User: The target is a META domain protein from Actinomycetes, possibly a single domain of it.

Target sequence: MSIRGLAVSALMVSALLLPGCSSATSPVDDWGVDEPGQPQLTLSEDGRLSGTDGCNRLMGSWEEAGDSIQLSGIASTLMACEGVDTWLSGAQSLKVDGDTLHVFDAGGRELGTLRRH

Starting nanobody, numbered sequentially: QVQLVESGGGLVQAGGSLRLSCAASGFTYDIFVMAWYRQAPGKEREWVAAIFVDTSSTRYADSVKGRFTISRDNAKNTVYLQMNSLKPEDTAVYYCNVTEISDVLEVDDYWGQGTQVTVSA

Predicted starting complex, target first:
């Protein structure tokens, strides 16, 4: 009677736990597209961050903190560009999910995503 | 005119220490980041450590974490690399790299001539 195949249930739980860790791909890459009016970030191995929100240049630094990436020292130019959604300028933290970079503001709200180039 | 003057390289036995210095001068704009790179014979140049001037935050390559410390002199544009627990694998020419950032966020990178570090077994 203790032969209920509880081991089978445990095996199914184990299978669910194994595939969850794709190797987190490095944040060091180019993110987004290099086209006028489009947001783009480059994260460099030395901790440098550079890019554009589609209108203004962005420069700063990045650091891994647990499963997130914290941005600091972010500076921006101050141009006005009609018709450009400059959402990336609000970025304060990032998360890498394979080929997708999730971008968050200071309050932890997701602003948007960038694809690994 | 920008000048980077590196010093402190030499020959040391494994387990020893060296301190590299890079005196930077002649910049028109602010310095954004100061860094050390190295190139071993037959290998590509690789990043070692960086310090961001505005925030004073530091970052290290995995191969040197816990052994190397980057620092700067607040009153001078001089960056240091304290290298402890040196290994033969640390043998390389070490290059100072300084990044200048303009008030329109354009960057220029400057490189030193390099200083040789040789770690004997």
């Amino acid at each position: 009677m203790s032969i209920r195949g509880l081991a089978v249930s445990a095996l199914m739980v184990s299978a669910l736990l194994l595939p969850g860790c794709s190797s987190a791909t490095s944040p060091v890459d180019d993110w987004g597209v290099d086209e006028p009016g489009q947001p783009q970030l480059t994260l460099s191995e030395d901790g440098r961050l550079s890019g554009t929100d589609g209108c203004n240049r962005l420069m700063g630094s990045w650091e891994e903190a647990g499963d997130s990436i914290q941005l600091s020292g972010i500076a921006s130019t101050l141009m006005a560009c009609e018709g450009v959604d400059t959402w990336l300028s609000g970025a304060q933290s990032l998360k890498v999910d394979g080929d997708t970079l999730h971008v968050f503001d200071a309050g932890g709200r997701e602003l948007g995503t960038l694809r690994r180039h | 005119q920008v000048q980077l003057v590196e010093s402190g390289g030499g020959l040391v036995q494994a387990g020893g220490s060296l301190r590299l210095s890079c005196a930077a001068s002649g910049f028109t704009y602010d310095i954004f980041v100061m860094a050390w790179y190295r190139q071993a014979p037959g290998k590509e140049r690789e990043w070692v450590a960086a310090i961001f001037v505005d925030t004073s935050s530091t970052r290290y390559a995995d191969s040197v974490k816990g052994r190397f410390t980057i620092s700067r002199d607040n009153a001078k544009n001089t960056v240091y690399l304290q290298m402890n627990s040196l290994k033969p694998e640390d043998t390389a020419v070490y290059y100072c790299n300084v990044t200048e950032i303009s008030d329109v966020l354009e960057v220029d990178d400057y490189w030193g001539q390099g200083t040789q570090v040789t770690v004997s077994a």

Reply: All structures and binding changes here are computed, not measured.

User: The first step pairs V33D in CDR1 with E106D in CDR3. Val33 grazes the target's Arg48, and Glu106 its Arg57. Does this help binding, hinder it, or neither?

Reply: It is predicted to hinder it greatly, so the starting design remains the incumbent. No reliable pose emerges, and neither mutation can be blamed separately.

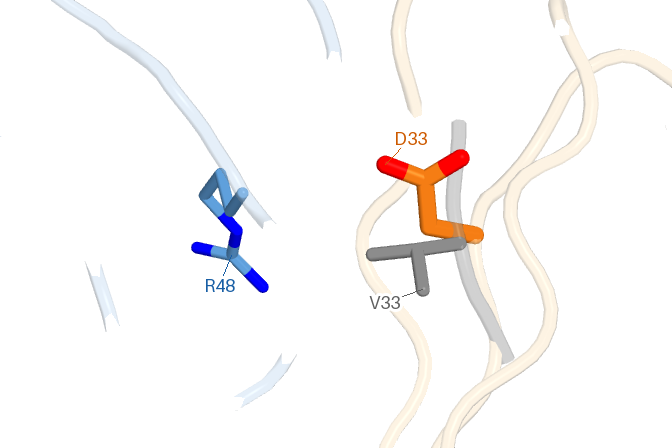
V33D overlaid on the earlier pose near Arg48, with the old side chain gray, the new one orange and target residues blue. These views use one predicted model apiece and draw its polar contacts as dashes; the description keeps to bonds found in a majority of the models.

User: In CDR2, Ala50 rests against target Asp46. Should A50I bind worse than the incumbent?

Reply: No, it should bind better, and it becomes the incumbent. Ile50 reaches both Asp46 and Arg48 on the target, probably filling space that alanine leaves empty. The binder's Asn97 also gains a hydrogen bond to Arg48.

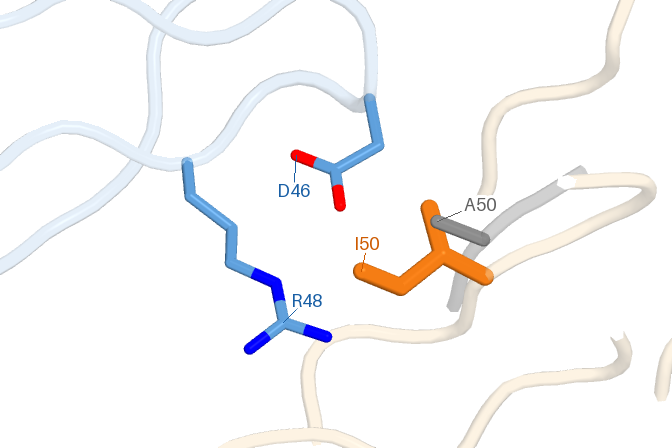
A50I with target Asp46 and Arg48.

User: Binder Arg59 hydrogen-bonds to the target backbone at Glu45 and Trp62. Leu105 lies against target Arg57 through Met59 and Ala75 through Thr77. Rate R59Q with L105F as positive, negative or null for affinity.

Reply: Strongly negative, by prediction, with no dependable pose. Losing a positive charge beside acidic residues could hurt, as could crowding from the ring, but the two are not separated.

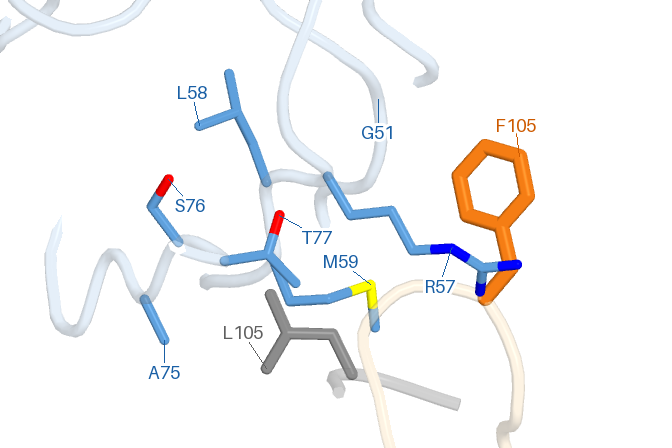
L105F overlaid on the earlier pose, near target Arg57 through Met59 and Ala75 through Thr77.

User: Phe52 in CDR2 covers target Gly47, Arg48 and Ser61. What is your verdict on F52M?

Reply: A major hindrance to predicted binding, and the complex cannot be modelled with confidence. Glycine leaves the target backbone exposed, which may suit a flat ring better than a flexible chain.

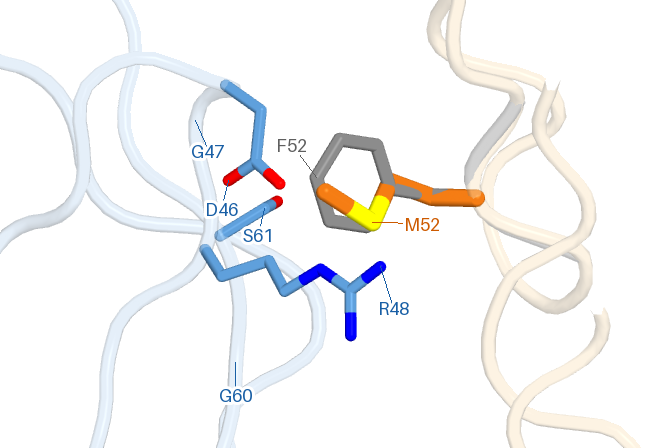
F52M overlaid on the earlier pose, near target Gly47, Arg48 and Ser61.

User: Phe32 in CDR1 sits against target Arg48, Met59 and Gly60. Would F32L weaken binding?

Reply: Yes, it is expected to be far weaker. Leu32 only brushes Met59, and binder Ile101 loses its contact with that methionine. Leucine is hydrophobic but seemingly lacks the reach and flat face needed here.

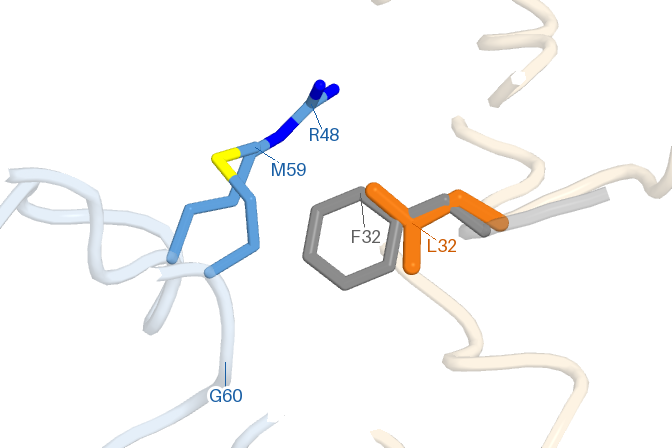
F32L with target Arg48, Met59 and Gly60.

User: How do you rate F52I with N97A? Phe52 touches target Gly47, Arg48 and Ser61, and Asn97 in CDR3 hydrogen-bonds to Arg48.

Reply: Most likely very negative, as the prediction finds no convincing pose. The pair removes both a ring and a hydrogen-bonding group from around Arg48, and either loss could matter.

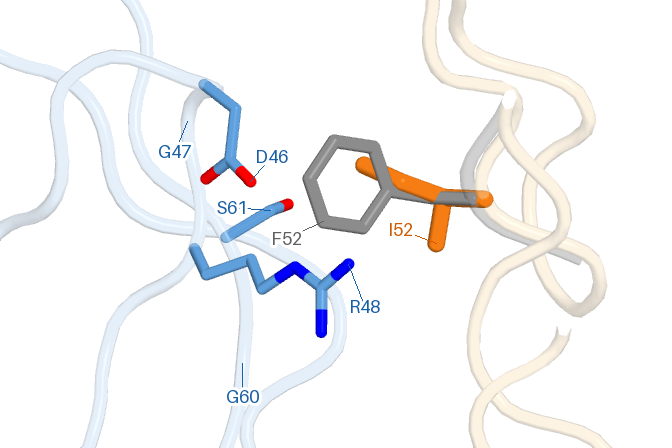
F52I overlaid on the earlier pose, near target Gly47, Arg48 and Ser61.

User: Leu105 in CDR3 nestles between the target's Arg57–Met59 strand and Ala75–Thr77 loop, its backbone hydrogen-bonded to Arg57. Is L105D a help, a hindrance or neither?

Reply: A severe hindrance in the prediction, leaving no trustworthy pose. Even with Arg57 nearby, tucking a charge into this site probably costs too much lost water and nonpolar contact.

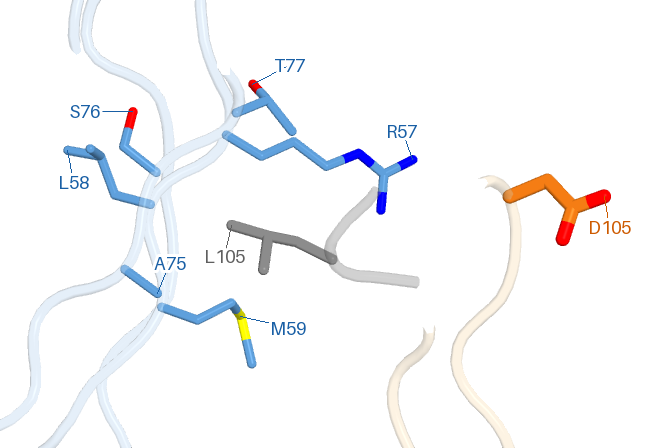
L105D overlaid on the earlier pose, near target Arg57, Met59 and Ala75 through Thr77.

User: Val33 lightly touches target Arg48, and Asp54 in CDR2 skims target Gly73. Should V33A with D54Y bind worse?

Reply: No, it is predicted to bind better, and both mutations join A50I in the incumbent. Neither new residue holds a steady target contact. In CDR3, Glu106 gains a salt bridge to target Arg57, and Val104 replaces Leu105 as that arginine's backbone hydrogen-bond partner. The benefit may be indirect, and neither mutation earns sole credit.

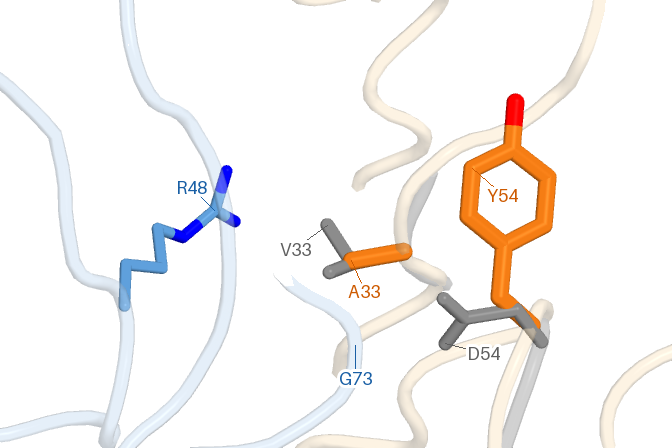
V33A and D54Y with target Arg48 and Gly73.

User: Phe32 now contacts target Met59 and Gly60, while Thr99 in CDR3 hydrogen-bonds to target Arg48. Rate F32L with T99D.

Reply: Heavily negative for computed affinity. Asp99 forms a salt bridge with Arg48, but binder Asp109 loses its own, so one bridge merely replaces another. Leu32 again hardly reaches Met59, and its earlier result alone suggests it could explain the drop.

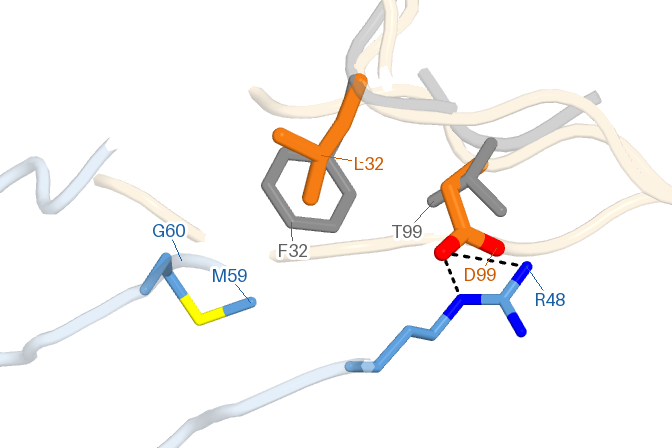
F32L and T99D with target Arg48, Met59 and Gly60.

User: Ala35 in CDR1 just reaches target Arg48, and Leu105 contacts target Arg57, Met59 and Ala75 through Thr77. What is the verdict on A35V with L105F?

Reply: A large predicted hindrance. Both new residues keep the same neighbors, yet the binder loses hydrogen bonds from Tyr37 to Asp46 and from Asn97 to Arg48, plus the Glu106 salt bridge to Arg57. Extra bulk at either position may nudge the surfaces out of register.

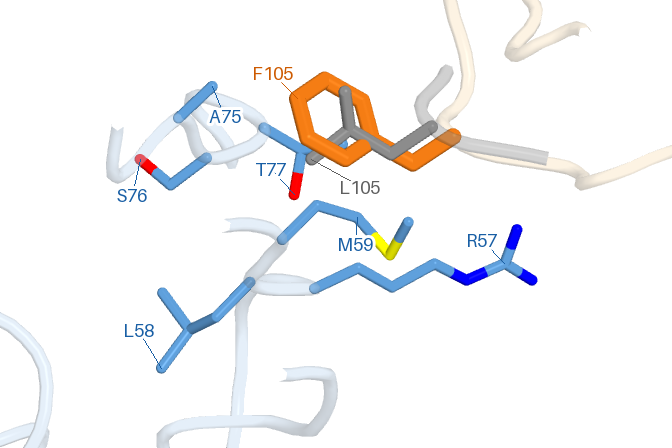
L105F with target Arg57, Met59 and Ala75 through Thr77.

User: Binder Arg59 in CDR2 hydrogen-bonds to the target's Glu45 backbone, leans on Asp46 and Trp62, and forms a salt bridge with Glu64. Is R59I likely to bind worse?

Reply: Yes, far worse by prediction, without a credible pose. Isoleucine's side chain offers neither charge nor hydrogen bonds, which this acidic patch appears to need.

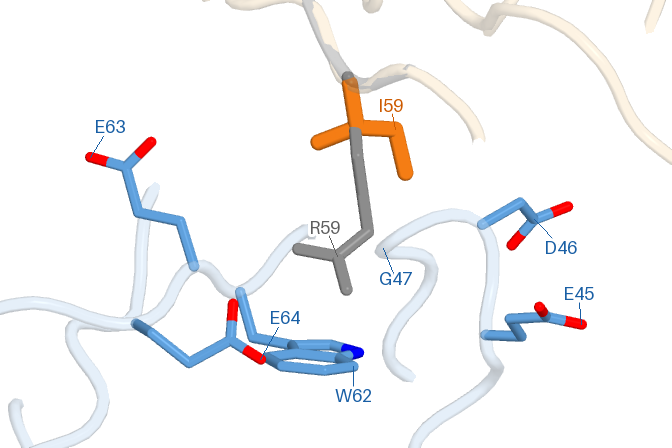
R59I overlaid on the earlier pose, near target Glu45, Asp46, Trp62 and Glu64.

User: Rate R59K with N97Y. Arg59 has those same contacts, and Asn97 hydrogen-bonds to target Arg48.

Reply: Negative, most likely, though the predicted loss is less severe. Lys59 keeps the Glu45 hydrogen bond but misses Glu64, so charge alone may not replace arginine's reach. Tyr97 hydrogen-bonds to Arg48 and presses against it, while binder Thr99 and Asp109 lose their bonds to it. Either mutation could be responsible.

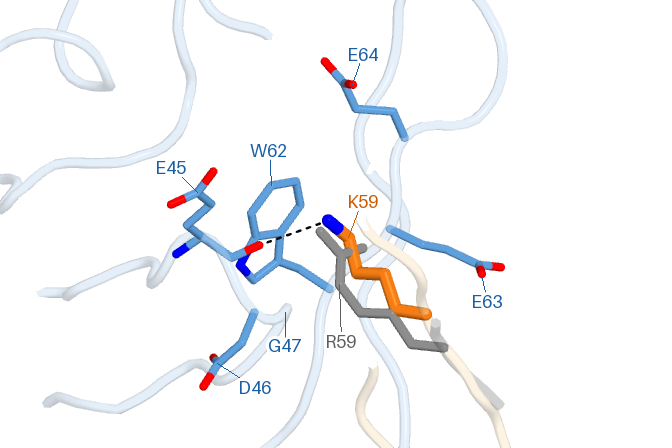
R59K with target Glu45, Gly47, Trp62 and Glu64.

User: With Phe32 lying on target Met59 and Gly60, does F32Y help or hinder?

Reply: Neither, really: predicted binding is about the same, and the incumbent stays. Tyr32 keeps both contacts, touches Arg48 and hydrogen-bonds to the Gly60 backbone. The ring seems to be what counts, with the new bond perhaps only repaying the hydroxyl's lost water.

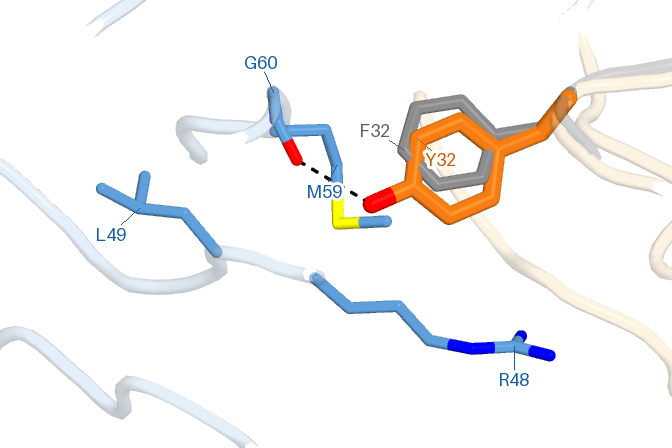
F32Y with target Arg48, Met59 and Gly60.

User: Ser56 in CDR2 has no lasting target contact, while Leu105 fills its site between strand and loop. Should S56G with L105N bind worse?

Reply: Yes, much worse in the prediction. Asn105 only grazes target Arg57 and Thr77, and binder Val104 and Glu106 lose their bonds to Arg57. Leucine probably anchors this stretch of CDR3, although Gly56, which also makes no steady contact, could act indirectly.

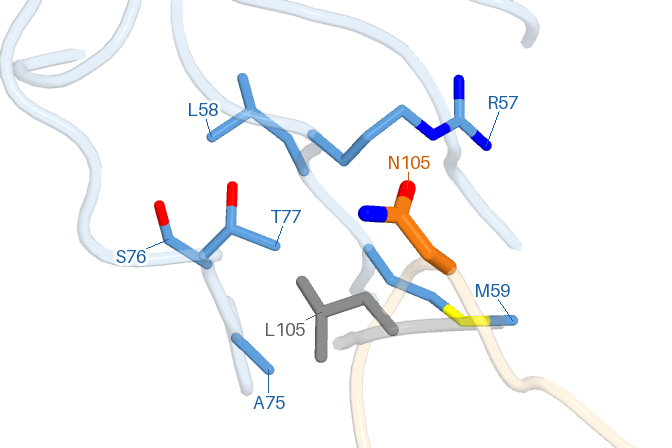
L105N with target Arg57, Met59 and Ala75 through Thr77.

User: How does F52H rate, given that Phe52 covers target Gly47, Arg48 and Ser61?

Reply: Negative for predicted affinity, but less so than methionine. His52 retains those contacts and adds hydrogen bonds to Ser61 and the Asp46 backbone, while binder Tyr37 loses its bond to Asp46. A flat ring apparently preserves the pose, and a larger, nonpolar one serves better.

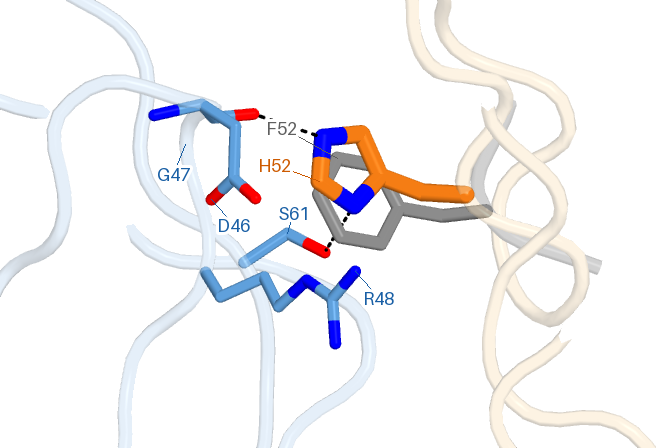
F52H with target Asp46, Gly47, Arg48 and Ser61.

User: Phe32 meets target Met59 and Gly60, and Leu105 touches Met59 along with Arg57 and the Ala75–Thr77 loop. What is your verdict on F32E with L105F?

Reply: A major hindrance as computed, with no reliable pose. Two residues flanking the target's Met59 change together, so the blame cannot be divided.

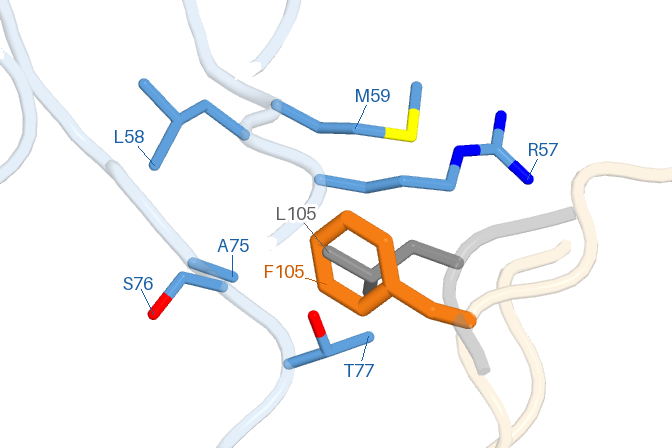
L105F overlaid on the earlier pose, near target Arg57, Met59 and Ala75 through Thr77.

User: In CDR3, Val104 hydrogen-bonds through its backbone to target Arg57, and Glu106 lies against that arginine in a salt bridge. Would V104T with E106D bind worse?

Reply: No, it should bind about the same, so the incumbent stands. Thr104 only skims Arg57 and Thr77, but Asp106 keeps the salt bridge. This tolerance points toward V33D as the trouble in the first step, though the background differs.

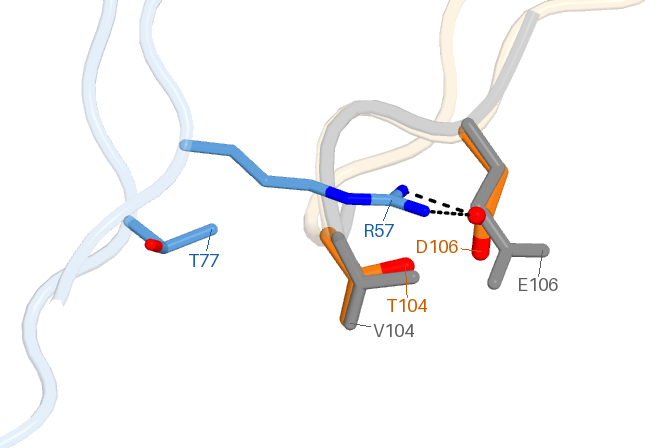
V104T and E106D with target Arg57 and Thr77.

User: Which design is best overall?

Reply: The one carrying V33A, A50I and D54Y, which has a confidently modelled interface and is predicted to bind far better than the start.

Final sequence: QVQLVESGGGLVQAGGSLRLSCAASGFTYDIFAMAWYRQAPGKEREWVAIIFVYTSSTRYADSVKGRFTISRDNAKNTVYLQMNSLKPEDTAVYYCNVTEISDVLEVDDYWGQGTQVTVSA

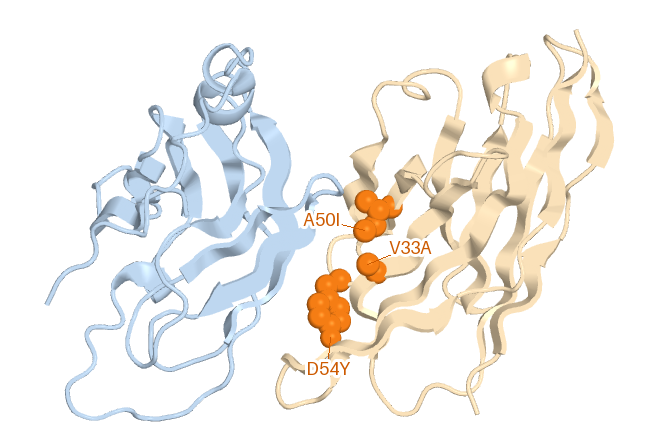
The final complex, with the target pale blue, the binder pale orange and side chains that differ from the start as orange spheres.

User: What does this target want from a binder?

Reply: The predictions favor rings over the target's exposed glycines: phenylalanine or tyrosine at binder position 32, and phenylalanine at 52. They favor leucine at 105, between the Arg57–Met59 strand and Ala75–Thr77 loop, and isoleucine at 50, against Asp46 and Arg48. Ala33 and Tyr54 are favored as a pair, without direct contacts to explain why.

Among polar contacts, they favor arginine at binder position 59, facing target Glu45, Asp46 and Glu64, and an acid of either length at 106, facing Arg57. Target Arg48 is already served by binder Asn97, Thr99 and Asp109, and new partners there tend to displace existing ones.

The predictions argue against losing the ring at 32 or 52, replacing the binder's Arg59, or putting a polar residue at 105. Phenylalanine at 105 also fares badly, though always alongside another mutation. An added hydrogen bond or salt bridge does not by itself improve predicted binding, and appears to matter less than keeping these side chains well fitted.